Engineer: The target is a DUF3795 domain-containing protein from Thermodesulfobacteriota: MDYLHLTAPCGLDCFNCAFYLVTQGDEQSLELIRSYHKLMGIPLEVMRCQGCRAHKGRPPMHALSFDRPGPCPAYACSRQKGLSFCYECDDFPCDHLHPYADRANKVPHNTKVFNLCLIKKMGLEKWAEQKAGKVRQTYFHKWWTLE

The starting minibinder is: MTEEEIKEKNEKRAKKMEKLYKEHKEDIKDLAKDKHIFKDYVENAKGMVKMSLELIKKYNYDDEDIEALFEQQDLYRKHMKRILRKNGVKVKDN

The two are predicted to dock like this:
């Protein structure tokens, strides 16, 4: 698997995203996007994604955003600076990564920043194989209670 | 590692995380005039530190996970200080 191509510059693991996995024939992901369509009215066609880098920062889901005419700011910035990952930037972390707004009060990590820290420490392939799925699972599930 | 060594290592990690919690509180004490702007950041920082303490105590996270949690918290603290200075608030450099 080409993990560099399937990992966003901001640290999101596209290779584990349901929108990517449905394009690969994953039935569990197909059930999930059908439930999103049923419950929230999201068109099925925008819940299919080839990865952030393949779409040059404009994944199909962006069609639902009326206030975002350009590509994802984190993607665009990484390309302008010639970076593979945002942890290579002197300003890391920055507001493009939403370090203070992402579910940090409910989970032990901001997924983007945390993944970038892991990739920097253990390398892309080891992170992708050993950590990325677990990080995503802890981010989307409440596995613990504080108080 | 033995169970004793794991417990001692995790106690050191918990003390370090408690120190970060106190430093986060100190860094935000002067946010009163811009409380709205930093409300989510303050709650997120406090929640992350408390959640990290619980995880260090209950779960046997490996060294990479723990190091990444500490680096992430340190990066958030630095980012918050940068935002505070940008808005004219005096903050410590440490």
């Amino acid at each position: 698997m080409d993990y560099l191509h399937l990992t966003a510059p901001c640290g999101l693991d596209c290779f584990n995203c349901a929108f990517y996995l449905v394009t690969q024939g994953d039935e569990q992901s197909l059930e999930l996007i059908r439930s999103y369509h049923k419950l929230m009215g999201i068109p099925l066609e925008v819940m299919r994604c080839q990865g952030c880098r393949a779409h040059k920062g404009r994944p199909p889901m962006h069609a639902l955003s009326f206030d975002r005419p350009g590509p994802c700011p984190a993607y665009a910035c990484s390309r302008q600076k010639g970076l593979s990952f945002c942890y290579e930037c002197d300003d890391f972390p920055c507001d493009h990564l939403h370090p203070y707004a992402d579910r940090a009060n409910k989970v032990p990590h901001n997924t983007k920043v945390f993944n970038l820290c892991l990739i920097k420490k253990m390398g892309l392939e080891k992170w992708a194989e050993q950590k990325a799925g677990k990080v995503r699972q802890t981010y989307f599930h409440k596995w613990w209670t504080l108080e | 590692m033995t169970e004793e060594e794991i417990k001692e290592k995790n106690e050191k990690r918990a003390k370090k995380m408690e120190k970060l919690y106190k430093e986060h509180k100190e860094d935000i004490k002067d946010l009163a005039k811009d409380k709205h702007i930093f409300k989510d950041y303050v709650e997120n920082a406090k929640g992350m530190v408390k959640m990290s303490l619980e995880l260090i105590k209950k779960y046997n996270y490996d060294d990479e996970d723990i190091e990444a949690l500490f680096e992430q918290q340190d990066l958030y603290r630095k980012h918050m200080k940068r935002i505070l200075r940008k808005n004219g608030v005096k903050v410590k450099d440490n």

How does it sit?

Analyst: Mainly on its second and third helices. Binder M51 and L55 cover target P108 and W144, A68 and L69 meet target F114, and L75 and H79 lie against target P93. Acidic binder residues pair with target lysines. All structures and outcomes here come from prediction, with no binding measured.

Engineer: Should the Y41K, M51Q mutant bind worse than the start?

Analyst: No, it is predicted to bind better and becomes the baseline. K41 still rests on target Y100. Q51 gives up methionine's packing around target P108, only grazing W144, while binder N60 and Y61 reach target K134 and T138. That rearrangement may help, but neither substitution is isolated.

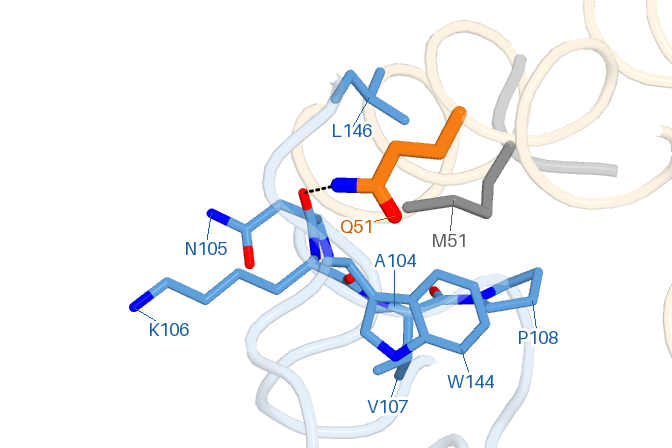
M51Q near target P108, W144 and L146, with the old side chain gray, the new orange and target residues blue. Only one of the repeated predictions is pictured each time, with dashes for its possible hydrogen bonds; the discussion ignores those that don't recur across predictions.

Engineer: Is E64P with H79P predicted to be better?

Analyst: No, far worse, with no reliable placement. E64 had paired with target K131, and H79 had hydrogen-bonded to target P93 and D95. Proline can do neither and probably disrupts the third helix.

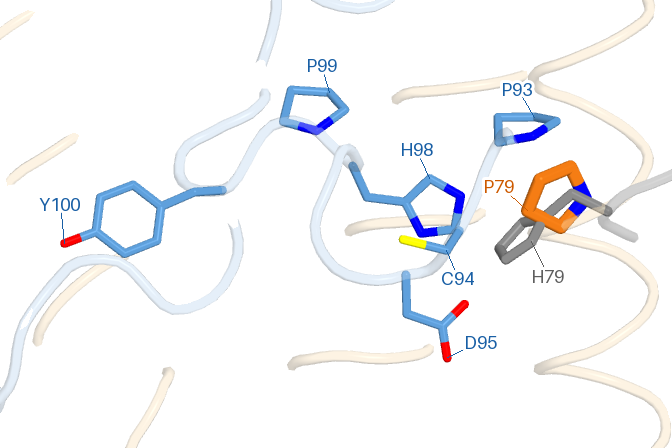
H79P near target P93, C94 and D95.

Engineer: Say whether E71R with Y76H raises predicted binding.

Analyst: It lowers it. R71 keeps touching target C117 but puts positive charge near target K120, and the smaller H76 loses tyrosine's packing on target P99. Either could be responsible.

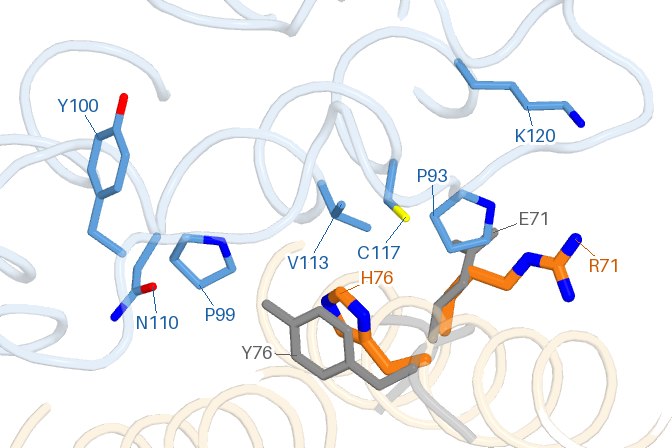
Y76H and E71R near target P99, C117 and K120.

Engineer: Should I28F, D65E and K86E together bind worse?

Analyst: No, modelled binding improves, so all are kept. E65 retains salt bridges to target K131 and K134 and adds packing on K134, plausibly through its longer reach. The other positions make no lasting target contact but may still contribute.

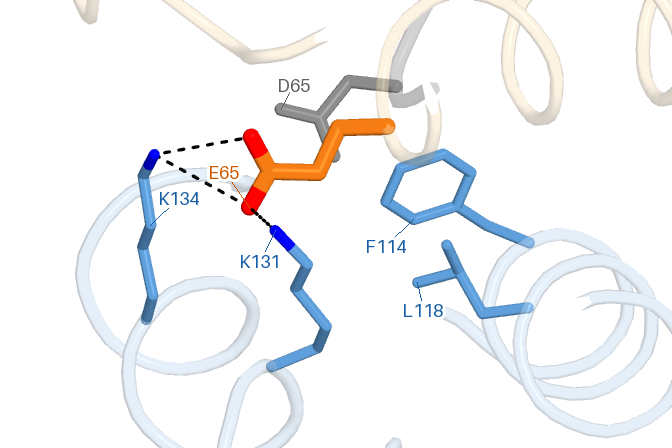
D65E near target K131 and K134.

Engineer: Is Y59H, E71D, L75Y the better predicted binder?

Analyst: No, it is worse. D71 gains a salt bridge to target K121, and Y75 a hydrogen bond to target K120. But H59 loses tyrosine's hold on target T138 and H141, and binder L55 leaves target T138 and Y139. Those losses seem to outweigh the gains.

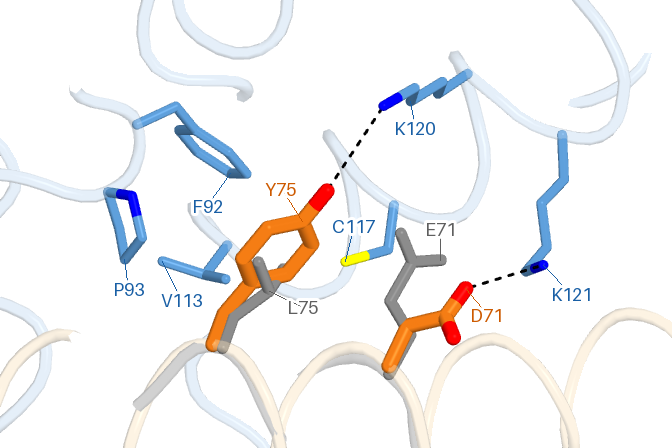
L75Y and E71D near target F92, K120 and K121.

Engineer: Do K46R, E65D and L75F raise expected binding?

Analyst: They lower it sharply, leaving the docking uncertain. K46 had no stable contact, E65 bridged target K131 and K134, and L75 fitted against target F92 and P93. Shorter reach at 65 or added bulk at 75 might hurt, though the starting design docks with D65.

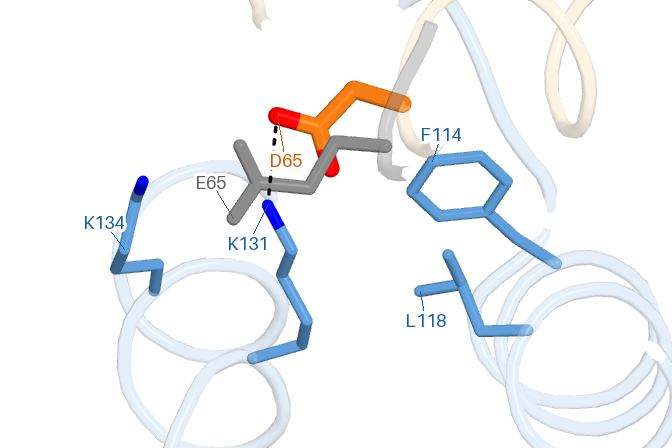
E65D near target K131 and K134.

Engineer: Should we expect weaker binding from E43F, Y59D and R82A?

Analyst: Yes, much weaker, with no dependable pose. E43 and R82 only brushed the target, whereas Y59 packed on target T138 and H141. Losing that ring is my main suspect.

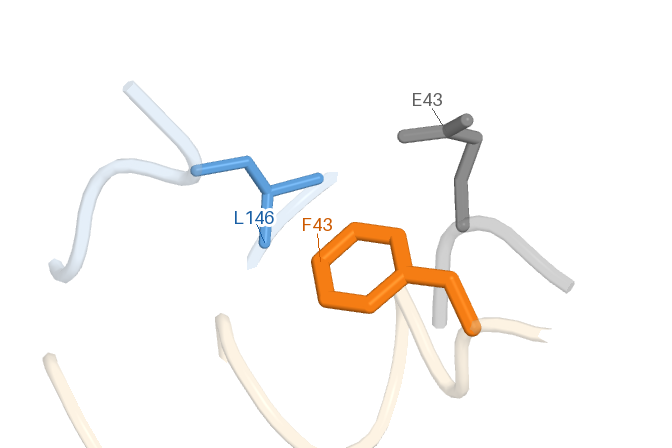
E43F near target L146, with the mutant laid onto the baseline pose.

Engineer: Is K22E with I56M predicted to be better?

Analyst: Yes, and it becomes the baseline. Neither position holds the target before or after, and binder Q51 loses packing on target W144. The contacts don't explain the gain.

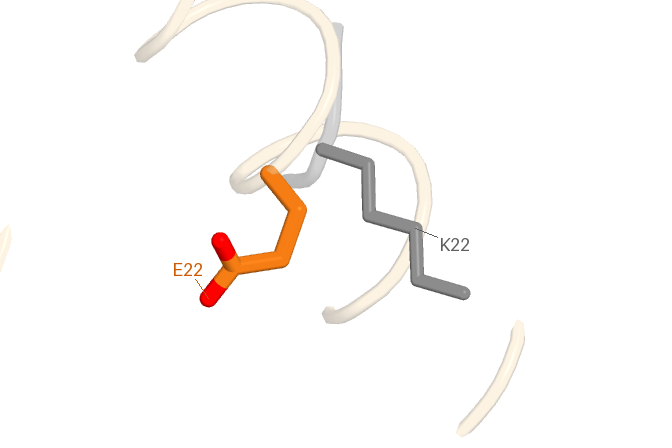
K22E, with no target residue close enough to draw.

Engineer: Say whether E8K with V49Y raises binding.

Analyst: Predicted binding is about flat, so the baseline stays. Both positions remain off the interface. Binder N44 gains a hydrogen bond to target H98, while L55 slips off target T138.

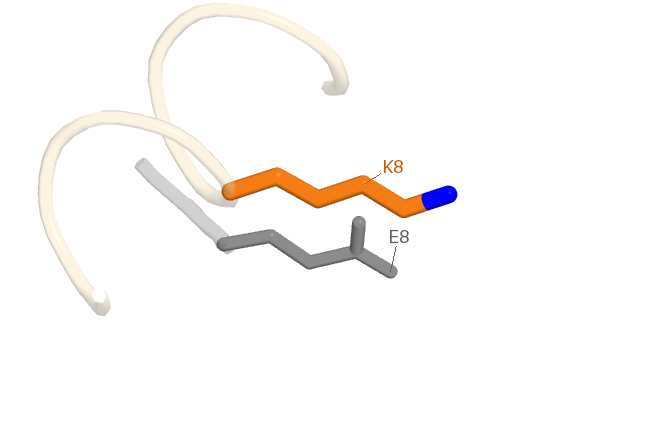
E8K, with no target residue close enough to draw.

Engineer: Should the E8K, A45G, Y76L mutant bind worse?

Analyst: Yes, far worse in the prediction. L76 keeps target P99 but loses V113, the binder shifts, and its Q51 leaves target Y139. Positions 8 and 45 stay off the target, though glycine could loosen the second helix.

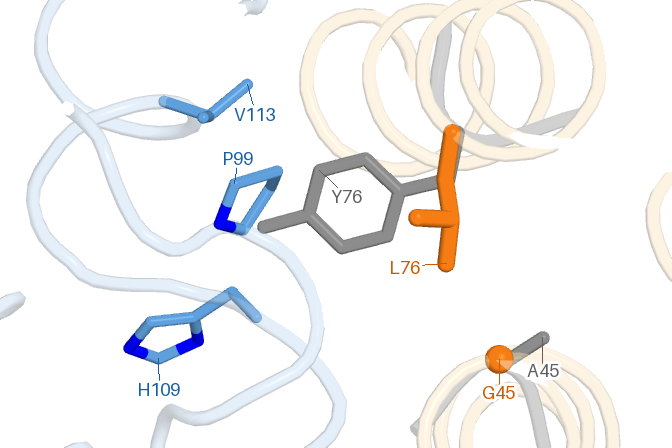
Y76L and A45G near target P99, H109 and V113.

Engineer: Is L55Y, Y59H, D62S predicted to come out ahead?

Analyst: No, far behind. The binder moves: positions 55 and 59 trade target T138, Y139 and H141 for P108 and W144. S62 reduces a salt bridge with target K131 to a hydrogen bond. The new contacts apparently compensate poorly.

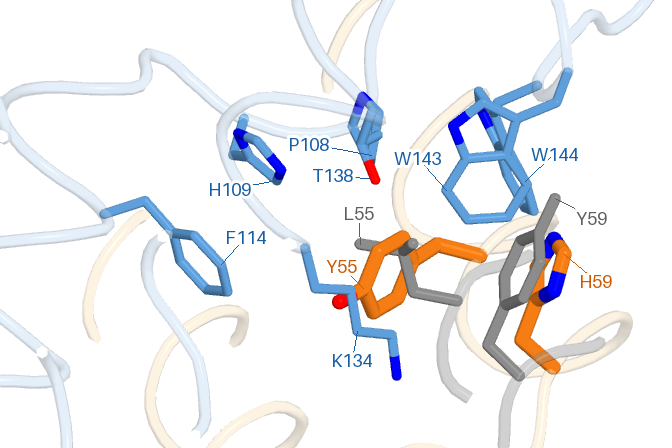
L55Y and Y59H near target P108, T138 and W144.

Engineer: Do N44Q, Y61D and E65D raise modelled binding?

Analyst: No, it falls steeply, and the placement is unreliable. N44 had packed on target Y100 and A104, Y61 on target F114, K134 and T138, and E65 had paired with target lysines. Aspartate probably cannot fill the space of Y61's ring, but the effects are entangled.

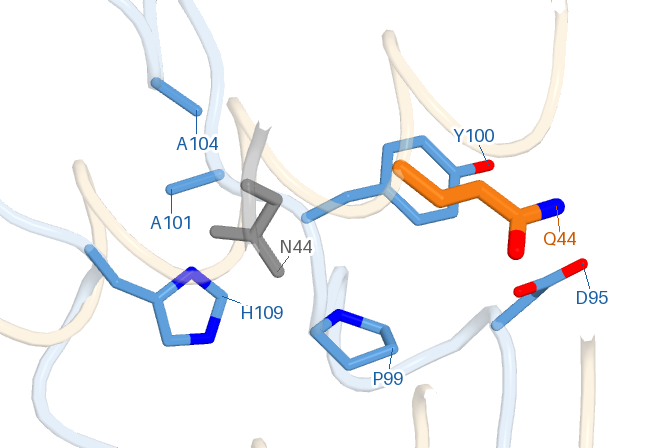
N44Q near target Y100 and A104, with the mutant laid onto the baseline pose.

Engineer: Should E8K, D27E and H36E together bind worse?

Analyst: No, they are predicted to bind better and are carried forward. None engages the target, and binder Y61 loses packing on target T138, so the contacts offer no explanation.

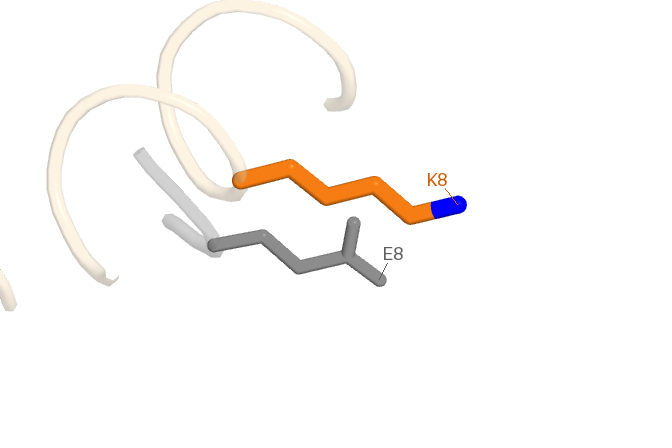
E8K, with no target residue close enough to draw.

Engineer: Is V49Y, N60L, Q72R the better predicted binder?

Analyst: No, it is far worse and has no trustworthy pose. V49 was off the interface and N60 grazed target K134. Q72 hydrogen-bonded to target Y139 and the F114 backbone, a site that might be awkward for a longer, charged side chain.

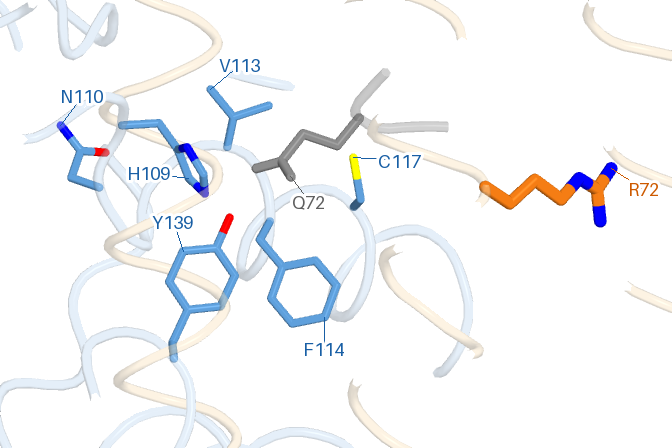
Q72R near target F114 and Y139, with the mutant laid onto the baseline pose.

Engineer: Say whether just V49Y and Q72R raise predicted binding.

Analyst: They lower it greatly, again without a credible pose, so the drop doesn't require N60L. V49Y was tolerated earlier, which suggests either the loss of Q72's bonding or the combination.

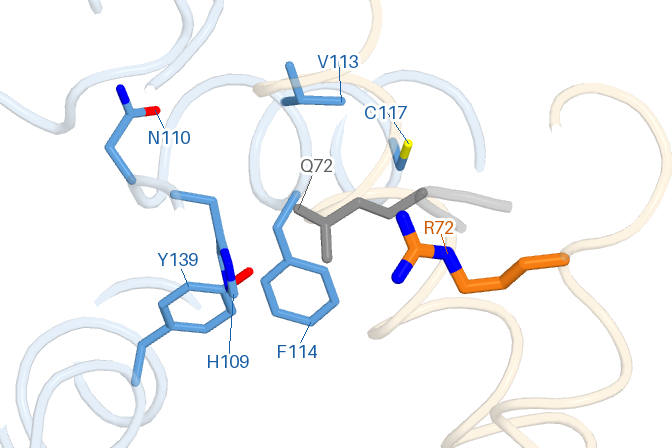
Q72R near target F114 and Y139, with the mutant laid onto the baseline pose.

Engineer: Should we expect E43V, K46D, I83S to bind worse?

Analyst: Yes, far worse. E43's packing on target L146 disappears, as do the light touches of K46 on target E147 and I83 on target D95. The binder shifts, separating Q51 from target Y139 and E54 from target K142. These peripheral positions may help set the orientation.

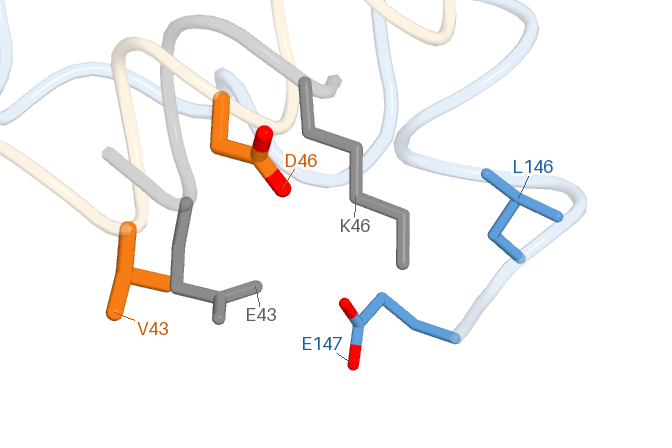
E43V and K46D near target L146 and E147.

Engineer: Is Q51S with Y59H predicted to be better?

Analyst: No, much worse. Q51 had hydrogen-bonded to target H109 and the Y139 backbone. In a shifted pose, the shorter serine bonds to the target V107 backbone, while H59 leaves target T138 and H141. This resembles the starting arrangement, suggesting that the original pair helps hold the newer one.

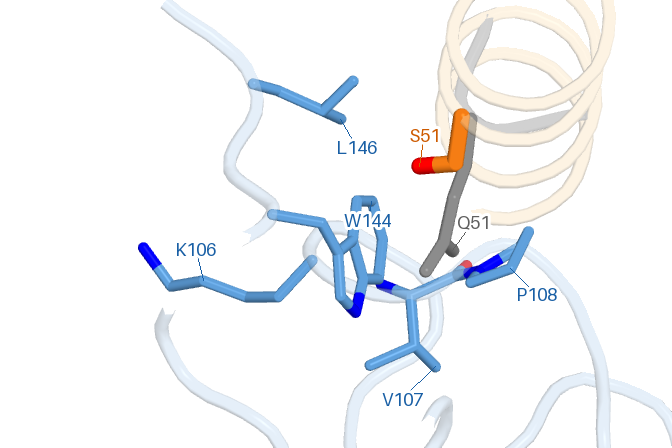
Q51S near target V107, P108 and W144, with the old binder laid onto the new pose.

Engineer: Do L53I, N60L and Q72R raise predicted binding?

Analyst: No, it is about level, and the baseline stays. I53 remains off the target, and L60 still grazes target K134. R72 loses the bond to the target F114 backbone but keeps the one to Y139 and packs on V113 and F114. So arginine can fit, and its earlier losses probably depend on the accompanying substitutions.

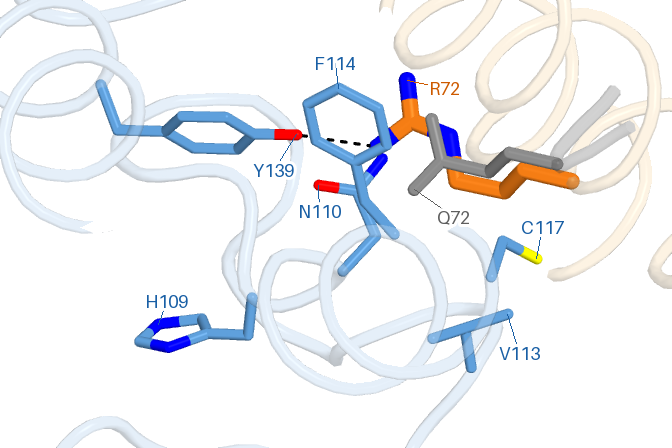
Q72R near target V113, F114 and Y139.

Engineer: Which design is best overall?

Analyst: The baseline carrying E8K, K22E, D27E, I28F, H36E, Y41K, M51Q, I56M, D65E and K86E. It is predicted to bind far better than the start, with a confidently modelled interface: MTEEEIKKKNEKRAKKMEKLYEEHKEEFKDLAKDKEIFKDKVENAKGMVKQSLELMKKYNYDDEEIEALFEQQDLYRKHMKRILRENGVKVKDN

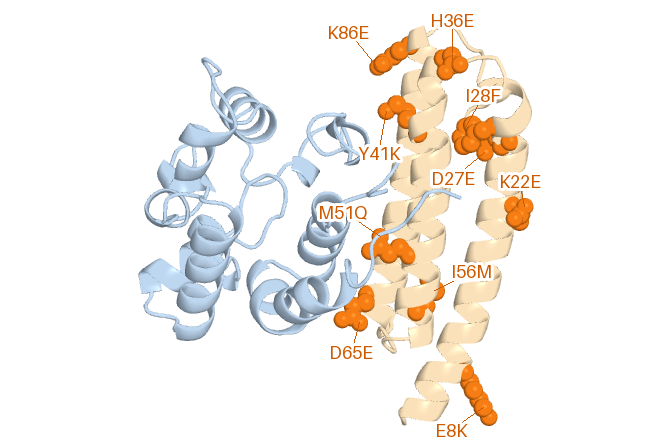
The final complex, with the target pale blue, the binder pale orange and side chains that differ from the start as orange spheres.

Engineer: What does this target want from a binder?

Analyst: The predictions favor a firm hold around target T138, Y139 and H141: glutamine at binder 51 for hydrogen bonds, leucine at 55 for packing, and tyrosines at 59 and 61 for both. They favor acidic residues at binder 54, 62, 64, 65 and 67, facing target K142, K131, K134 and K121, with glutamate apparently preferable at 65.

Along the third helix, nonpolar A68 and L69 cover target F114 beside hydrogen-bonding Q72. Binder L75 packs on target F92 and P93, Y76 on target V113, and H79 bonds to target P93 and D95.

They disfavor helical prolines, positive charge near target K120, smaller replacements for the interface tyrosines, and V49Y paired with Q72R. Because substitutions come in groups, and some gains arise away from the interface, each preference for a single position remains an inference.